Researcher: Which surface of the target does this nanobody covers?

Modeller: It covers a patch of strands, loops and helices, with exposed tryptophans and methionines among charged and polar side chains. The target is cce_0894, a probable transcriptional regulatory protein from bacteria. Every structure and binding outcome here comes from computation, not from experiment.

Researcher: The target sequence is: MAGHSKWANIKRQKERVDAKKGKTFAQLSRAIIVAAKHGIPDPAGNFQLRTAIEKAKAAGIPNDNIERAIAKGAGTYENDDTVYEEIRYEGYGVGGVAILIEAFTDNRNRTAADLRSAFNKNGGNLGETGCVSWMFEQKGVVRIEGNIDENALLEASMEGEADSYELYEEDDDQAAEVFTEMTNLDTLSQTLNDKNFNVTEVELRWIPNNLIYIENDEQAKSIIKLIEALESLDDVQNVTTNFEMADELMLLTVES

The starting nanobody is: QVQLVESGGGLVQAGGSLRLSCAASGSYSGVLATGWYRQAPGKQRELVAAINTEDMTEYADSVKGRFTISRDNAKNTVYLQMNSLKPGDTAVYYCNLKLDDGVFVIHYWGQGTQVTVSS

A model of the two together, with the target as the first chain:
């Protein structure tokens, strides 16, 4: 198994944008609905759902609302006629940066209008579905935290048929992300859990095949503003891009 | 069902050329792109080249300027012209078809063809 850190830069830059602006109550509640729809509607048997619940609780969402969101995703809550639809939108920012948007919406027309407005105001174009998604790979990602023995992680990752892993240090603790094909995600997460790793997050993530390096200050500002505008929309669950820039430029652009 | 059949691999001297072909057959819809990936022993499978339905192309940095992807829609065939081959290009090359099924991007793979570049 070859370890490689190309995904670390994407995560680091995403975290800096996210630190500037948090998720809305609607986005967090909808993340629970999506996770419950795609798996067992019990956090004990569904790591994606457990992750969504933990984020919602950290943001102060009441337990009653969380339980209703789980029931909605499982199809057992019938006091609400709202029907949510998962839609992928795609477009370009300045510099030809590919932008991939995962939406969960009850109104396609509102979502499309809001997205088009955000792109137009920030120098981009909302495109047709499929225009940039071919430039990305969907991967399964399992996050583990705690004191990690790299030799044990390598062995468990090979047994779980992972593609790669990456180690991080967070203060005095370690964390890792283990990458696999999306159809192998449940198997990998089970293997790591059975080996007593502290699995804290299980997700599907879009990983770009290639990165576009941005050096221009005005392009960097436009791209960051576009991402912030898109991520502020209640209908939007996640925004993924294929850009990279120097750490110094990213810090100046996000903090300005 | 989708079947992808590769041909054109083999042994070649450094600096030489090869042309890979991949014919697609079967019943499928929602095509996003087709292309080539490669996997050397002990390494991850990596994108080499892709071409979408609008003939936009993407190449790995390591092959830009040396490899050219093209397609023939009449034959449902994608080609990879590989020039100026290096020993580092030695790998199993896989044909890939990307489909959008409305929720996920689904990959279909050929069985692979070995390319070996001797120094």
């Amino acid at each position: 198994m070859a370890g490689h850190s190309k995904w670390a830069n994407i995560k680091r830059q995403k975290e800096r944008v996210d630190a500037k602006k948090g998720k809305t109550f609607a986005q967090l509640s909808r993340a629970i609905i999506v996770a419950a729809k795609h798996g067992i509607p019990d956090p004990a048997g569904n790591f994606q759902l457990r992750t969504a619940i933990e984020k919602a609780k950290a943001a102060g969402i009441p337990n009653d609302n969380i339980e209703r969101a789980i029931a909605k995703g499982a199809g057992t809550y019938e006091n609400d006629d709202t029907v949510y639809e998962e839609i992928r939108y795609e477009g370009y920012g300045v510099g030809g940066v590919a932008i991939l948007i995962e939406a969960f919406t009850d109104n396609r027309n509102r979502t499309a209008a809001d997205l088009r407005s955000a792109f137009n105001k920030n120098g981009g174009n909302l495109g047709e579905t499929g225009c940039v998604s071919w430039m990305f790979e969907q991967k399964g990602v399992v996050r583990i935290e705690g004191n990690i023995d790299e030799n044990a992680l390598l062995e468990a990752s090979m047994e779980g048929e992972a593609d790669s892993y990456e180690l991080y240090e967070e203060d005095d603790d370690q964390a890792a992300e283990v990458f696999t094909e999306m159809t192998n995600l449940d198997t990998l997460s089970q293997t790591l859990n059975d080996k007593n790793f502290n699995v804290t997050e299980v997700e599907l993530r879009w990983i770009p095949n290639n990165l576009i390096y941005i050096e221009n200050d005005e392009q960097a500002k436009s791209i960051i503003k576009l991402i912030e505008a898109l991520e502020s929309l209640d209908d939007v669950q996640n925004v993924t891009t294929n850009f990279e820039m120097a750490d110094e430029l990213m810090l100046l652009t996000v903090e300005s | 069902q989708v079947q992808l059949v590769e041909s054109g691999g083999g042994l070649v001297q450094a600096g030489g050329s090869l042309r890979l072909s991949c014919a697609a057959s079967g019943s499928y819809s929602g095509v996003l792109a087709t292309g080539w990936y490669r996997q050397a022993p002990g390494k991850q499978r990596e994108l080499v080249a892709a071409i979408n339905t609008e003939d936009m192309t993407e190449y790995a940095d390591s092959v830009k300027g040396r490899f050219t992807i093209s397609r023939d829609n009449a034959k449902n065939t994608v080609y990879l012209q590989m020039n100026s081959l290096k020993p580092g290009d030695t790998a199993v090359y896989y044909c890939n078809l990307k489909l959008d099924d409305g929720v996920f991007v689904i990959h279909y793979w050929g069985q692979g063809t070995q390319v070996t570049v001797s120094s």

Numbering runs sequentially along each chain, without an antibody scheme. What happens in the trial of L32M, in CDR1?

Modeller: That swap is predicted to be harmful. The binder's Leu32 rests against target Gly130, whereas methionine lies against Ser133 and Trp134. Binder Lys98 also gains a hydrogen bond to the backbone of target Phe136, so the contacts don't explain the setback. Leucine stays.

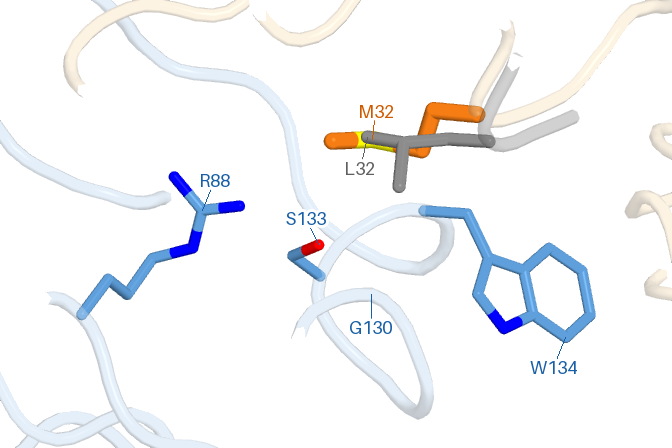
L32M is shown with the old side chain in gray, the new one in orange, and target Arg88, Gly130, Ser133 and Trp134 in blue. In every panel, a dashed line is a polar contact in that particular model; the text counts only contacts that most of the models share.

Researcher: What about its neighbour, with A33N?

Modeller: It is predicted to be very harmful. The binder's Ala33 sits against target Trp134, and with asparagine there is no reliable model of the complex. A larger, polar group probably fits poorly beside that ring, so alanine remains.

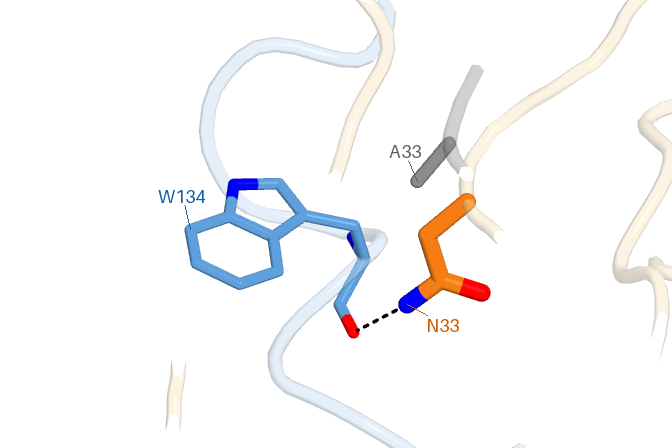
A33N is shown beside target Trp134.

Researcher: How does L32F fare?

Modeller: The prediction is a harmful one, and the swap is dropped. Phenylalanine gives up leucine's contact with target Gly130 and only grazes Trp134. The rigid ring may suit this spot less well than leucine's branched shape.

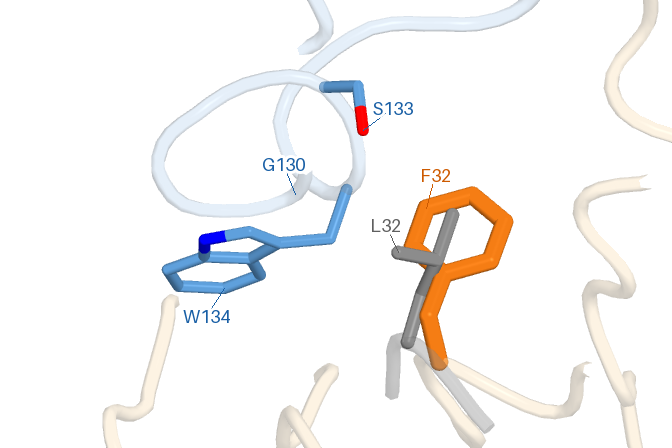
L32F appears with target Gly130, Ser133 and Trp134.

Researcher: And V103P, in CDR3?

Modeller: This is predicted to be very helpful, and it enters the working design. Valine hardly reaches target Arg88, while proline settles against target Glu86, and the backbone of binder Gly102 gains a hydrogen bond to Arg88. Proline restricts backbone motion, so it may hold the loop in a shape that matches this strand.

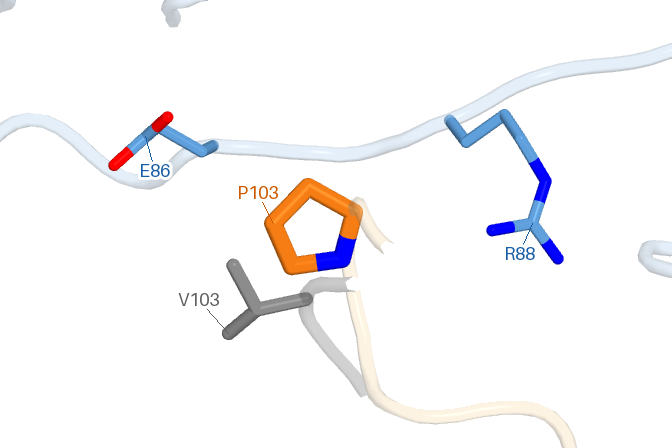
V103P is drawn with target Glu86 and Arg88.

Researcher: What does Y59H do in CDR2?

Modeller: It is predicted to be harmless, with no real gain, so tyrosine stays. The backbone hydrogen bond from binder Tyr59 to target Asn210 gives way to a faint contact, which suggests that this bond matters little.

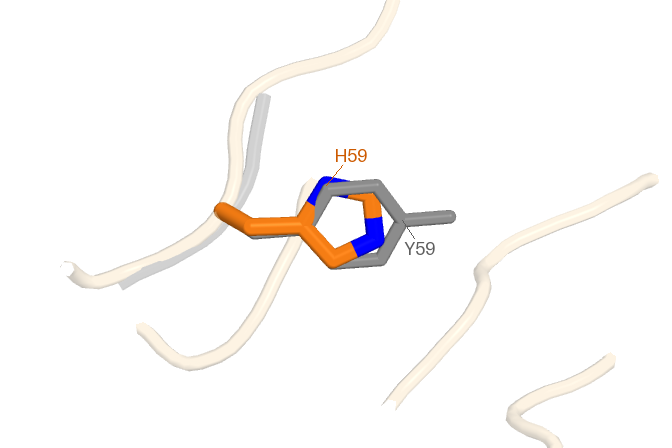
Y59H is shown with no target residue near enough to draw.

Researcher: What does L32F do now that the binder has Pro103?

Modeller: Here it is predicted to be very harmful. In the working design, Leu32 only brushes target Arg88, Gly130, Ser133 and Trp134. Phenylalanine presses against the last two, and binder Glu58 gains a hydrogen bond to target Asn209. These added contacts leave the decline unexplained, and leucine is retained.

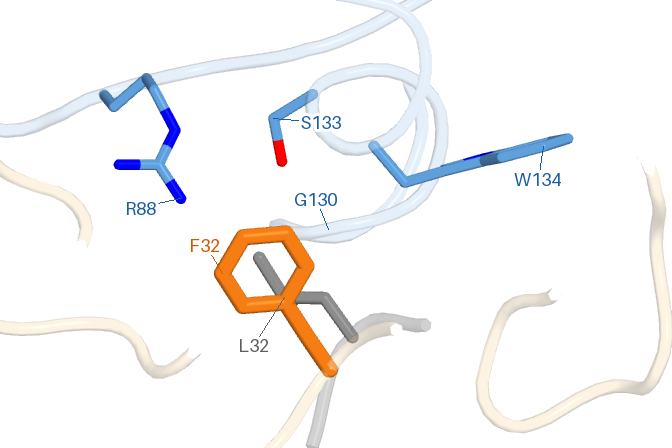
L32F is seen among target Arg88, Gly130, Ser133 and Trp134.

Researcher: How does the trial of F104H, in CDR3, turn out?

Modeller: Histidine is predicted to be helpful and is carried forward. It keeps phenylalanine's contact with target Met182, lies against Gln138 and hydrogen bonds to it, and bonds through its backbone to Arg88. Binder Lys98 gains a bond to the backbone of target Phe136, while the hydrogen bonds from binder Gln44 to target Asp163 and binder Val105 to target Gln138 disappear. A ring with polar nitrogens plausibly suits this partly polar patch better.

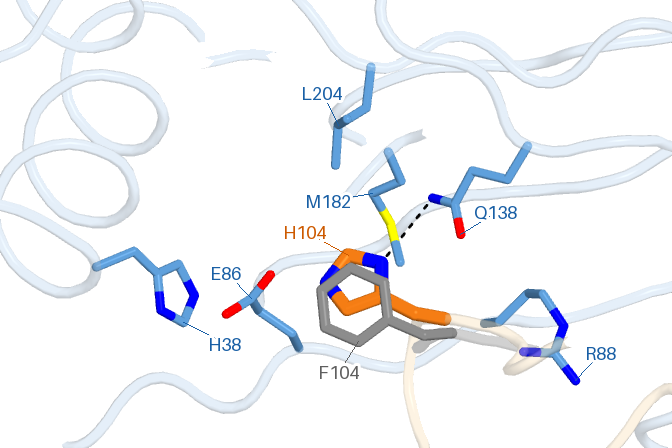
F104H is shown with target residues including Arg88, Gln138, Met182 and Leu204.

Researcher: And V105D, next along the loop?

Modeller: That one is predicted to be harmful, so valine stays. Both side chains lie against target Trp206, but with aspartate the salt bridge from binder Lys98 to target Glu137 is lost. A carboxylate is probably a poor partner for the hydrophobic ring, and it may disturb that charge pair.

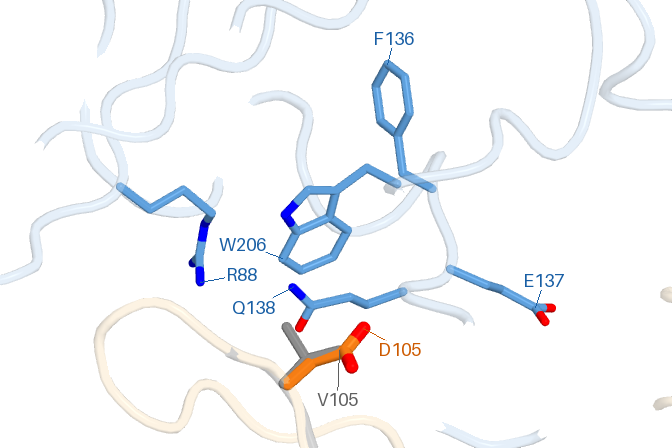
V105D appears with target Arg88, Phe136, Glu137, Gln138 and Trp206.

Researcher: What comes of Y59R?

Modeller: The predicted effect is neutral, and the working design is unchanged. Like histidine, arginine loses the backbone hydrogen bond to target Asn210 and only skims that residue. This position seems tolerant.

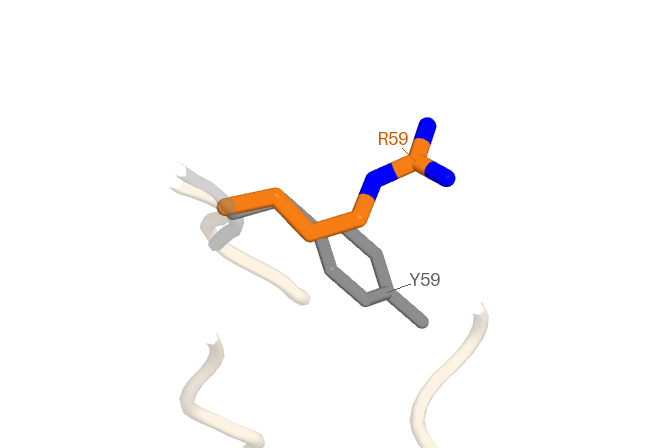
Y59R is drawn without target residues, as none lies close enough.

Researcher: What about H107N, toward the end of CDR3?

Modeller: It is predicted to be helpful and joins the working design. Histidine's hydrogen bond to target Glu137 dwindles to a light touch, and binder Lys98 loses its bonds to the backbones of target Trp134 and Phe136. Binder Gln44 gains close contact with target Ser164, but the contacts don't readily explain the improvement.

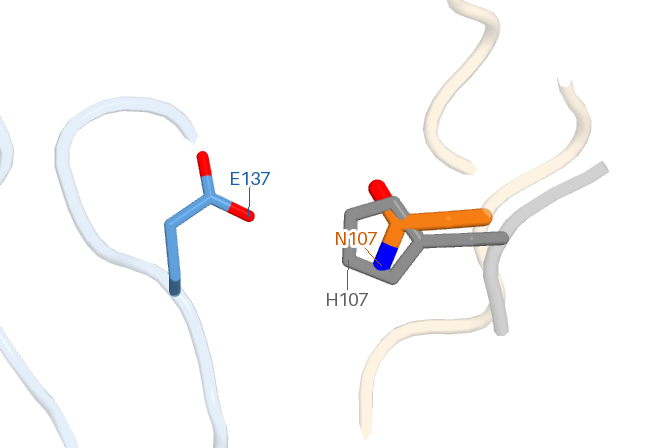
H107N is shown beside target Glu137.

Researcher: How does M56L, in CDR2, compare?

Modeller: Leucine is predicted to be harmless but no better, so methionine remains. Either one leans on target Trp134, and a hydrophobic side chain of about this size appears sufficient.

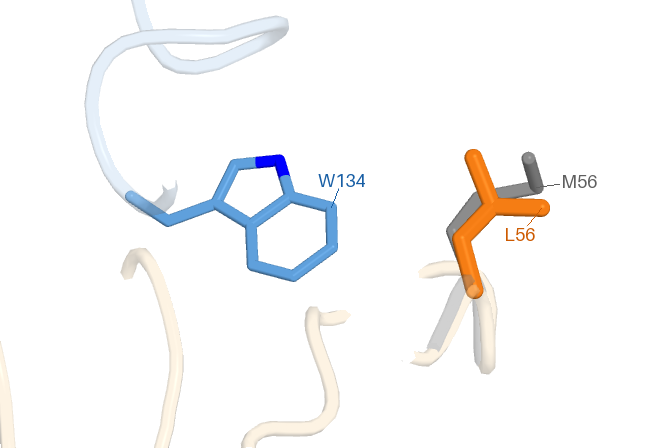
M56L is pictured with target Trp134.

Researcher: And N52L, in the same loop?

Modeller: This swap is predicted to be very harmful and is not kept. The binder's Asn52 lies against target Trp134, and the leucine variant cannot be placed on the target with confidence. Asparagine's shape or polarity may be needed there, although no new contacts are available to check that idea.

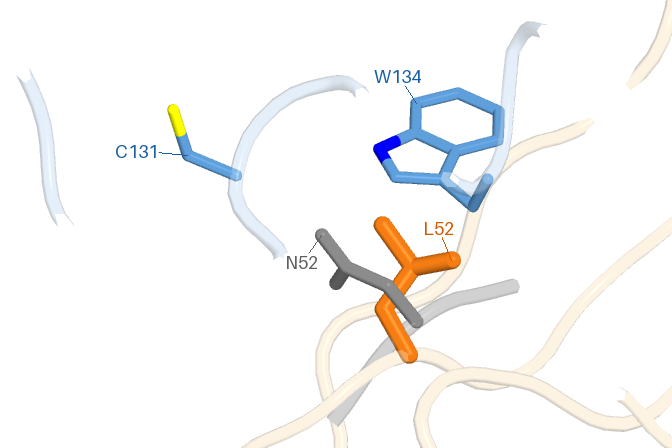
N52L is drawn with target Cys131 and Trp134.

Researcher: What is the result of D100Y, in CDR3?

Modeller: A very harmful effect is predicted, so aspartate stays. The binder's Asp100 forms a salt bridge with target Arg88, whereas tyrosine rests on Thr129 and Gly130. Binder Gly102 and His104 lose their backbone bonds to Arg88, though Pro103 gains one and Leu32 gains contact with target Gly130 and Trp134. The negative charge may hold Arg88 where the loop can engage it.

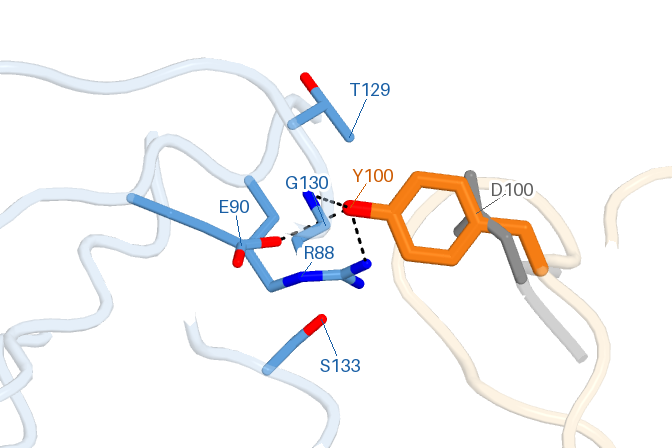
D100Y appears with target Arg88, Glu90, Thr129, Gly130 and Ser133.

Researcher: What does H104P do?

Modeller: Proline here is predicted to be harmful, and histidine is retained. Contact with target Met182 survives, but the hydrogen bonds to Gln138 and Arg88 go. Binder Gly102 loses its bond to Arg88 too, and Pro103 and Gln44 lose close contact with target Glu86 and Ser164, respectively. Binder Leu32 gains contact with target Gly130 and Trp134, while binder Asp100 ends up near the like charge of target Glu90. A second consecutive proline may distort the loop.

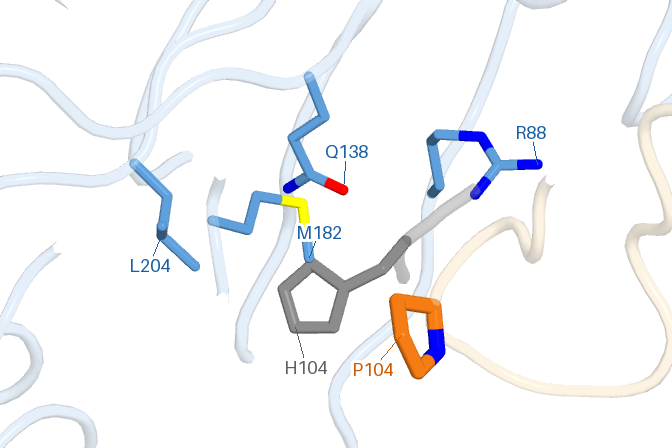
H104P is shown with target Arg88, Gln138, Met182 and Leu204.

Researcher: Which design is best overall?

Modeller: V103P+F104H+H107N, which is predicted to be far better than the start and has a confidently modelled interface. Its sequence is: QVQLVESGGGLVQAGGSLRLSCAASGSYSGVLATGWYRQAPGKQRELVAAINTEDMTEYADSVKGRFTISRDNAKNTVYLQMNSLKPGDTAVYYCNLKLDDGPHVINYWGQGTQVTVSS

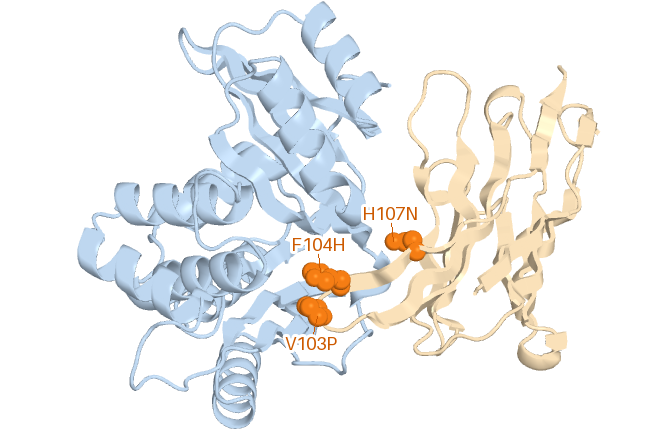
The whole final complex is shown with the target in pale blue, the binder in pale orange and the side chains of V103P+F104H+H107N as orange spheres.

Researcher: So what does this target want from a binder?

Modeller: The predictions favor surrounding target Trp134 with binder Ala33, Ala50, Asn52, Glu58 and either methionine or leucine at 56. They also favor complementary charges, with binder Asp100 facing target Arg88, and binder Lys98 joining Tyr37 at target Glu137. In CDR3, they prefer proline at 103 against target Glu86, a polar ring at 104 by target Gln138 and Met182, hydrophobic valine at 105 on target Trp206, and asparagine at 107. Binder position 59 tolerates histidine or arginine.

The swaps to avoid in the binder are methionine or phenylalanine at 32, asparagine at 33, leucine at 52, tyrosine at 100, proline at 104 and aspartate at 105. Added contacts alone do not reliably signal better predicted binding.